# Designing a minibinder against KMT5A

The target is the N-lysine methyltransferase KMT5A.

Target sequence: MAPRRKQLDIAKDFVRNMEDRVGWFTVQETELKGRGVFASVDINAGDFLLEYGGELISGLEGERRELSIPSVFRFFFQHKEKTLCVDATKEVGANEKGVKLGRLVNHGSLNECNAKMKVVDVEGYKVALCLFAIKQIKKGEEILYDYGIKNLPWEVIILSY

Starting binder: MAERIFNLLKEDFRYAMRAFGFSDEKIEELVEILREFAESIDAAWRIGKENGELYPEYADLDEEELITTAKVKYYALVPILVKRYQ

A model of the two together, with the target as the first chain:
């Protein structure tokens, strides 16, 4: 049986290489404002999509930065009972090497989400945030992820506005 | 715990919304959403202690762990509100 590469191992490879998948995504303006990430190919449930790339910092440092200059590109998360933050406020330039697309992926409602953010611990390197498909994503569809806040009472209130 | 969470966050929230360009009038409307957020966190915590299957994320948290969890959720809330109401 030909070994099938696990998507987690693929994700770790991209994290180590500091690269986005080539040819899988385009960036487009959305109806409301801001950019979004759209599939350029059909994608299978479970596939690794993108790293949410930025500077990995402590939760305390992330909080200090928020108190100074708020940003919509700081992602706080818990790992091994510690709060961490990926700060993607500074965009990687078009001609610079680095992961560029994950910070542009928008949040979706429960019905719209097709991706999930997962913590990926890349041994000997870093802890990363990676998006994985939770269902088939057809070419042309926007990648939308759930912030991992299912069953929060306030989500209904926020999404209804 | 709702009042504690809300008071801990409200001035930081006002600062953030002002930095994103919201008017004082709009900020006070958004502050009420923050209050509902804090009340919902507290409610989920209290319900989760009674029935861990409904809100398992909250079921075993002490007060300081709840504050930490609320802060993480708060930082997810801010960009959602900015993108929706800006």
């Amino acid at each position: 049986m030909a070994p099938r590469r696990k998507q987690l191992d693929i994700a770790k490879d991209f994290v180590r290489n500091m690269e986005d998948r080539v040819g899988w995504f385009t960036v487009q303006e959305t109806e409301l404002k801001g950019r979004g990430v759209f599939a350029s190919v059909d994608i299978n449930a479970g596939d690794f999509l993108l790293e949410y790339g930025g500077e990995l910092i402590s939760g305390l440092e992330g909080e200090r930065r928020e108190l100074s200059i708020p940003s919509v590109f700081r992602f706080f998360f818990q790992h091994k009972e510690k709060t961490l933050c990926v700060d993607a406020t500074k965009e990687v330039g078009a001609n610079e090497k680095g992961v560029k697309l994950g910070r542009l992926v928008n949040h979706g409602s429960l019905n719209e989400c097709n991706a999930k953010m997962k913590v990926v611990d890349v041994e000997g390197y870093k802890v990363a945030l990676c998006l994985f498909a939770i269902k088939q994503i057809k070419k042309g569809e926007e990648i939308l992820y759930d912030y991992g806040i299912k069953n929060l009472p306030w989500e209904v209130i926020i999404l209804s506005y | 715990m709702a009042e504690r969470i809300f008071n801990l966050l409200k001035e930081d929230f006002r600062y953030a919304m002002r930095a994103f360009g919201f008017s004082d009038e709009k900020i006070e409307e958004l502050v009420e959403i923050l209050r509902e957020f804090a009340e919902s966190i507290d409610a989920a915590w209290r319900i989760g202690k009674e029935n861990g299957e409904l809100y398992p994320e909250y079921a075993d948290l002490d007060e300081e762990e709840l504050i930490t969890t609320a802060k993480v959720k708060y930082y997810a809330l801010v960009p959602i509100l900015v993108k929706r109401y800006q």

Every structure and binding outcome here is a computer prediction, with nothing measured in the laboratory.

## Round 1: Tyr15Thr

What happens when a large aromatic residue in the binder's first helix becomes a small threonine?

Prediction: Predicted affinity rises sharply, and the change is kept. The starting binder cannot be placed reliably on the target, whereas this one can. Thr15 itself makes no consistent contact, so the contacts do not explain the gain.

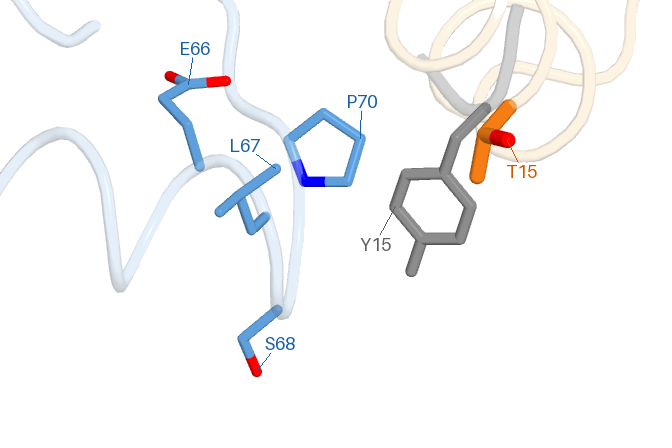
Tyr15Thr, with the old side chain in gray, the new one in orange, and target Glu66, Leu67, Ser68 and Pro70 in blue. Only one of the repeated predictions is pictured each time, with dashes for its possible hydrogen bonds; some don't hold up in repeat predictions, and the text doesn't count them.

## Round 2: Lys83Ser

How does the best design so far respond to a short serine in place of this third-helix lysine?

Prediction: The change is predicted to weaken binding greatly and is dropped. Lys83 lies against target Lys33 and hydrogen-bonds to target Asn106. With serine, which probably cannot reach as far, the binder has no reliable placement.

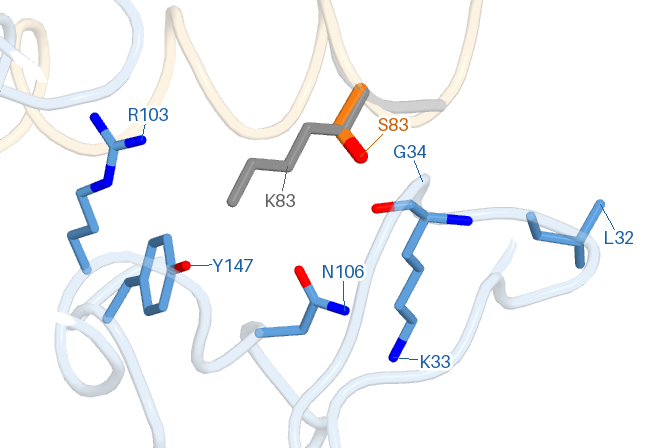
Lys83Ser, overlaid on the earlier pose, near target Lys33, Asn106 and Tyr147.

## Round 3: Phe20Ile + Thr69Val + Ala76Glu + Leu77Tyr

What comes of combining one change in the first helix with three in the third?

Prediction: Predicted affinity falls steeply, and all four are discarded. Beforehand, Phe20 covers target Pro70, Ser71 and Val72, Thr69 grazes target Gln78, Ala76 meets target Tyr147 and Ile149, and Leu77 also meets Ile149. Afterward, no convincing complex emerges. A charged glutamate may suit those largely nonpolar neighbors poorly, but no single change can be blamed.

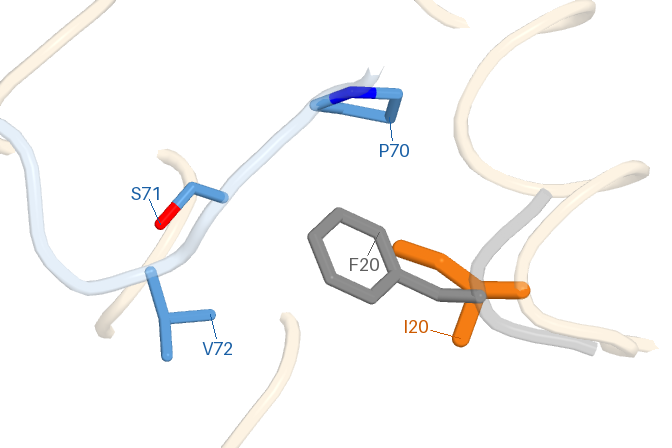
Phe20Ile, overlaid on the earlier pose, beside target Pro70, Ser71 and Val72.

## Round 4: Phe20Leu

Suppose position 20 alone changes, staying hydrophobic but no longer aromatic. What follows?

Prediction: The variant is predicted to bind far more weakly, so Phe20 stays. With leucine, the binder's position becomes uncertain. The broad phenyl ring probably fits the target's Pro70 to Val72 loop better than a branched side chain does.

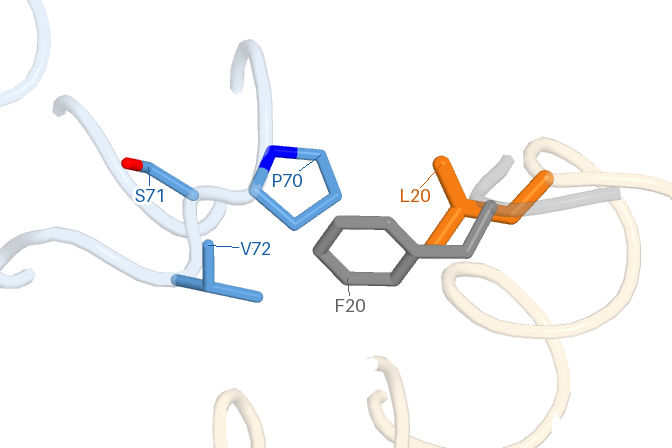
Phe20Leu, overlaid on the earlier pose, with target Pro70, Ser71 and Val72.

## Round 5: Ser40Thr

What does one extra methyl group do in the second helix?

Prediction: It is predicted to diminish binding, and serine is retained. Ser40 hydrogen-bonds to target Asn151, while Thr40 rests against target Leu152, Pro153 and Trp154. The binder shifts and gains some contacts, but its Phe37 and Ala76 leave target Ile149 and its Ile33 leaves target Pro153, apparently an unfavorable trade.

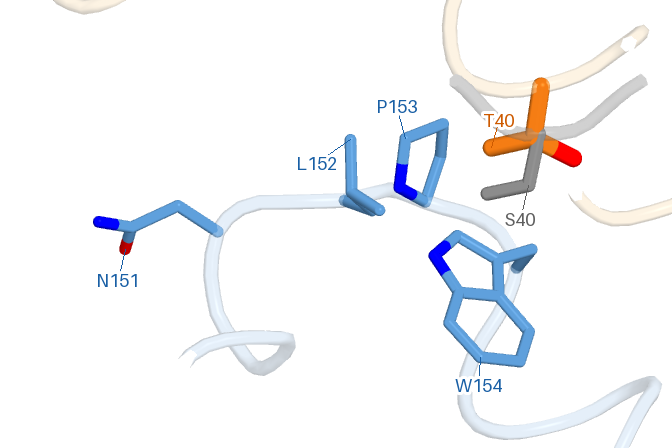
Ser40Thr beside target Asn151, Leu152, Pro153 and Trp154.

## Round 6: Phe20Trp + Lys73Met + Ala76Gln + Pro79Ala

How does a larger ring at position 20 fare alongside three third-helix changes?

Prediction: The combination is far inferior by the score and is set aside. Trp20 and Ala79 keep their predecessors' partners. Met73 touches target Ile149 but gives up lysine's hydrogen bond to the backbone of target Gly148, and Gln76 exchanges target Ile149 for Phe75. The Ser40 hydrogen bond also disappears. These polar losses may matter, though the individual effects cannot be separated.

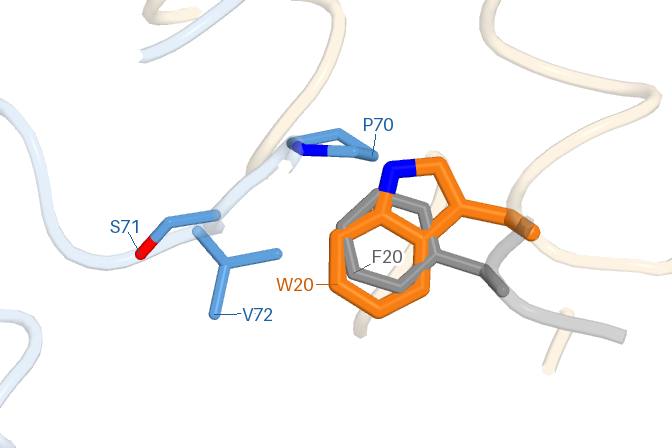
Phe20Trp against target Pro70, Ser71 and Val72.

## Round 7: Phe37Leu

What if leucine replaces this phenylalanine in the second helix?

Prediction: Predicted affinity drops markedly, so Phe37 remains. The ring sits against target Ile149, which leucine only brushes. Contacts with target Pro70, Phe76 and Asn151 vanish elsewhere, suggesting that the ring also helps seat the wider interface.

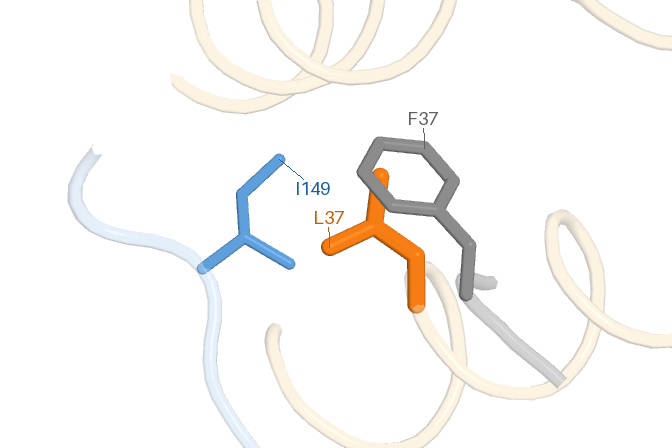
Phe37Leu next to target Ile149.

## Round 8: Val82Arg

What is the effect of a long, charged side chain near the end of the third helix?

Prediction: Binding is predicted to weaken greatly, and the change is rejected. Val82 makes a nonpolar contact with target Val72, whereas the arginine variant finds no dependable binding position. Both bulk and charge may be unwelcome beside that valine.

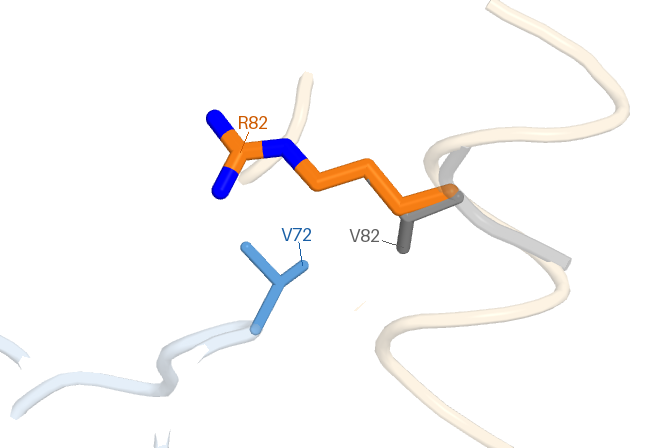
Val82Arg, overlaid on the earlier pose, near target Val72.

## Round 9: Asp12Val

What happens when an acidic residue in the first helix turns hydrophobic?

Prediction: The change is predicted to boost binding, and Val12 joins Thr15 in the best design so far. Aspartate and valine both only skim target Leu67, while binder Val72 gains a contact with target Gln78. Removing a charge beside a leucine may help, but the local contacts do not settle the reason.

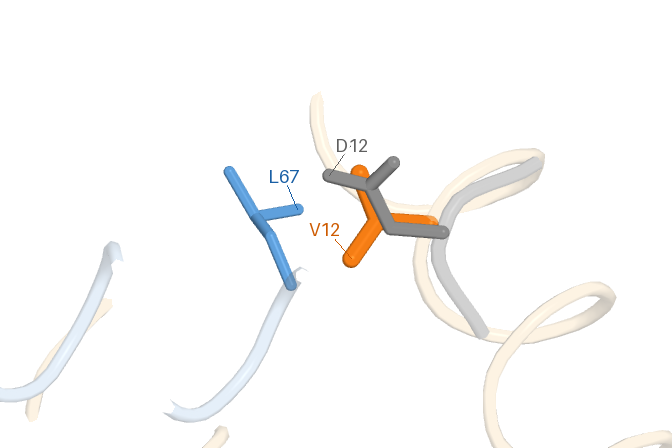
Asp12Val beside target Leu67.

## Round 10: Ile33Leu + Thr69His + Arg84Trp + Tyr85Ile

How does the binder take one change in the second helix and three in the third?

Prediction: It is predicted to bind much more weakly, and none is kept. Position 33 moves from target Pro153 to Ile157, and position 69 still hardly reaches target Gln78. Arg84 and Tyr85 both lean on target Trp154, but Trp84 turns to target Ile158 and Leu159, and Ile85 has no stable partner. The whole binder shifts, so the cause could lie in several places.

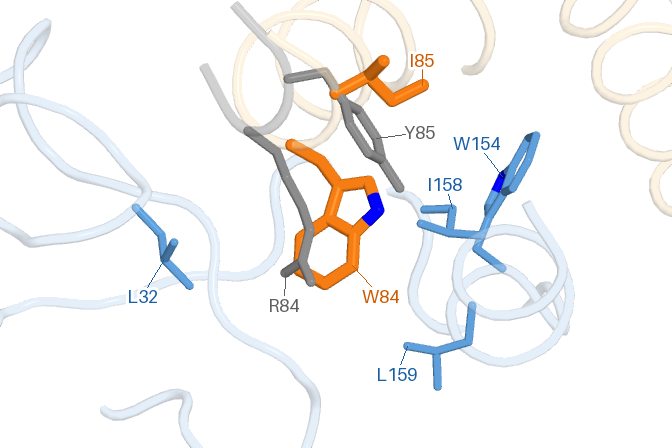
Arg84Trp + Tyr85Ile near target Trp154, Ile158 and Leu159.

## Round 11: Tyr75Arg

What results from exchanging a third-helix aromatic ring for a positive charge?

Prediction: Predicted affinity falls a long way, and Tyr75 stays. Tyrosine lies against target Glu63, Glu66 and Phe76. Arginine keeps Phe76 and forms a salt bridge with Glu63, but the binder moves and its Lys71 loses its own bridge to that glutamate. The new charge pair seems merely to replace an old one, at the cost of the ring's packing.

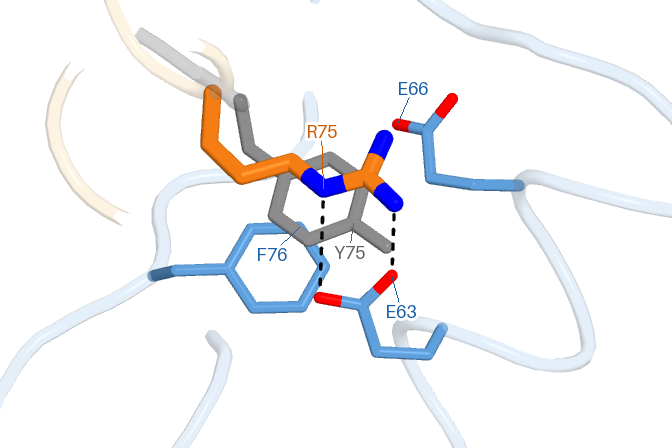
Tyr75Arg among target Glu63, Glu66 and Phe76.

## Round 12: Leu77Phe

What does a bulkier hydrophobic residue do at position 77 of the third helix?

Prediction: It is predicted to diminish binding severely and is not adopted. Phenylalanine keeps leucine's contact with target Ile149 and adds target Trp154. Despite further new packing, the binder loses its Ser40 hydrogen bond, its Lys71 salt bridge and the contact of its Ile80 with Ile149. The ring may disturb the surrounding fit.

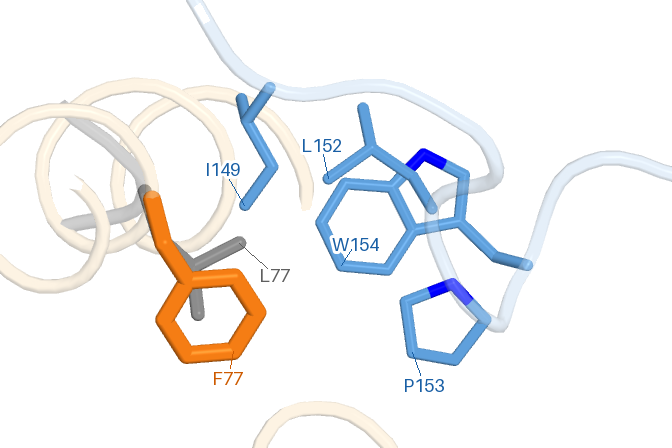
Leu77Phe with target Ile149, Leu152, Pro153 and Trp154.

## Round 13: Val82Ala

Back at position 82, what if the side chain gets smaller?

Prediction: The variant is far inferior by the score, so valine remains. Alanine scarcely reaches target Val72, suggesting that valine's two methyl groups supply useful nonpolar contact.

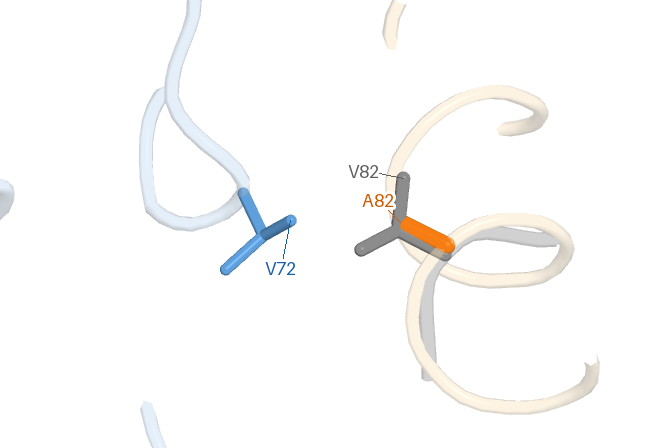
Val82Ala next to target Val72.

## Round 14: Thr15Tyr + Ala19Gln + Pro79Ala + Arg84Lys

What happens when tyrosine returns to position 15, along with another first-helix change and two in the third helix?

Prediction: The set is predicted to strengthen binding and gives the new best design so far. Unlike threonine, Tyr15 engages the target, hydrogen-bonding to its Ser68 backbone and resting on its Pro70, which position 19 continues to touch. Ala79 adds target Tyr147 to proline's contact with target Val72. Position 84 leaves target Trp154 for Tyr161 and hydrogen-bonds to its backbone.

The binder shifts, with Val12 settling against target Leu67 and Ser40 trading target Asn151 for Trp154. No change earns the credit alone. Tyr15 also appears in the poorly placed starting binder, so its value probably depends on the surrounding sequence.

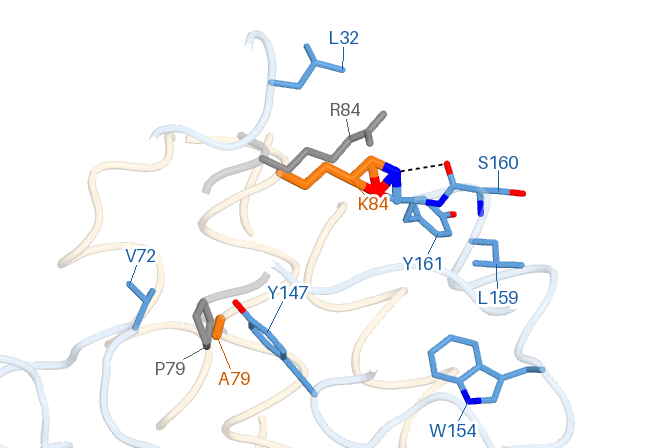
Arg84Lys + Pro79Ala near target Val72, Tyr147, Trp154 and Tyr161.

## Round 15: Val82Ser

In this new setting, how does a small polar residue fare at position 82?

Prediction: Predicted affinity falls sharply, and serine is discarded. It makes only glancing contact with target Val72. Binder Lys83 gains a hydrogen bond to target Asn106 and binder Ala43 meets target Trp154, but these apparently cannot make up for valine's packing.

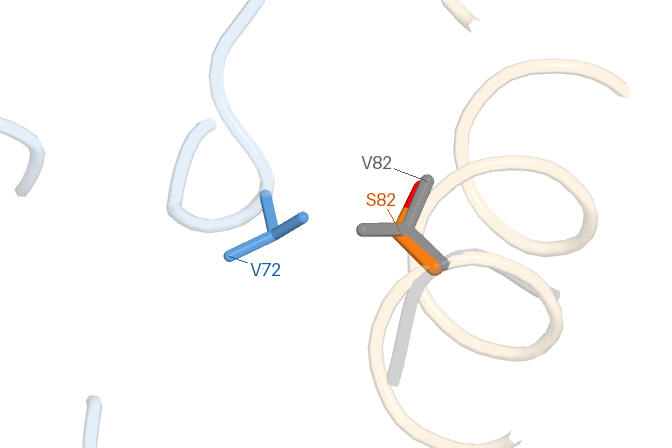
Val82Ser beside target Val72.

## Round 16: Val82Leu

And what about leucine, hydrophobic like valine but one carbon larger?

Prediction: This variant is predicted to bind far more weakly, and Val82 is kept. Leucine still contacts target Val72 and the Lys83 bond to target Asn106 appears again, but binder Ala79 loses its contact with that valine. Shape seems to count here as well as hydrophobicity.

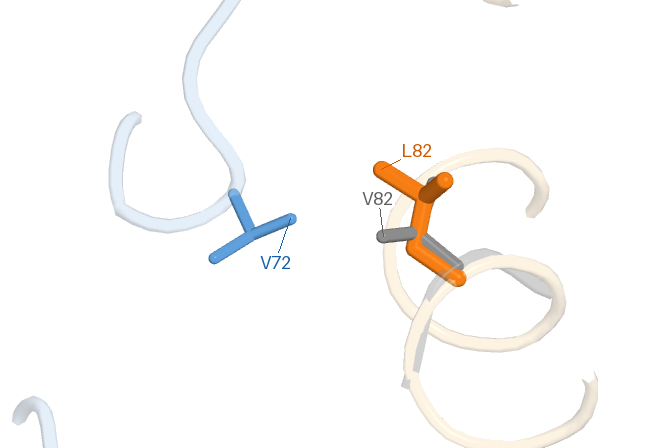
Val82Leu against target Val72.

## What the target asks of a binder

The best design overall comes from round 14. It is far superior to the start by the score, with a confidently modelled interface. Because position 15 returns to tyrosine, its net changes are Asp12Val + Ala19Gln + Pro79Ala + Arg84Lys.

Final binder: MAERIFNLLKEVFRYAMRQFGFSDEKIEELVEILREFAESIDAAWRIGKENGELYPEYADLDEEELITTAKVKYYALVAILVKKYQ

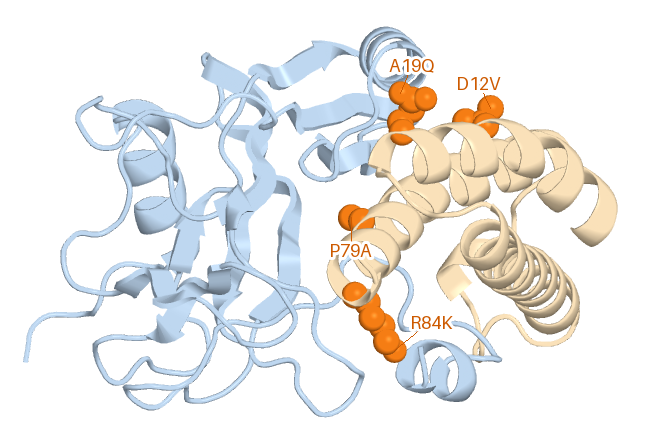
The whole final complex, with the target in pale blue, the binder in pale orange and side chains that differ from the start as orange spheres.

The predictions favor closely fitted, mostly nonpolar cover for the target's Pro70 to Val72 loop. The clearest preferences are phenylalanine at binder position 20 and valine at 82, where smaller, larger, polar and charged replacements all fare much worse. Nearby, valine is preferred to aspartate at 12, beside target Leu67, while Tyr15 and Gln19 are supported only in combination with Ala79 and Lys84.

In the third helix, the favored design sets aromatic Tyr75 against target Glu66 and Phe76, and nonpolar Ala76, Ala79 and Ile80 against target Tyr147. Its lysines at 71, 73, 83 and 84 make polar links to target Glu63, Gly148, Tyr147 and Tyr161, respectively, though only Lys83 is tested alone. In the second helix, aromatic Phe37 and small Ser40 meet target Trp154.

The predictions argue against replacing the rings at binder positions 20, 37 and 75, shortening Lys83, or enlarging Ser40 and Leu77. They favor the fit of the whole interface over any one added contact, since a new salt bridge or hydrogen bond can accompany a large fall in predicted affinity.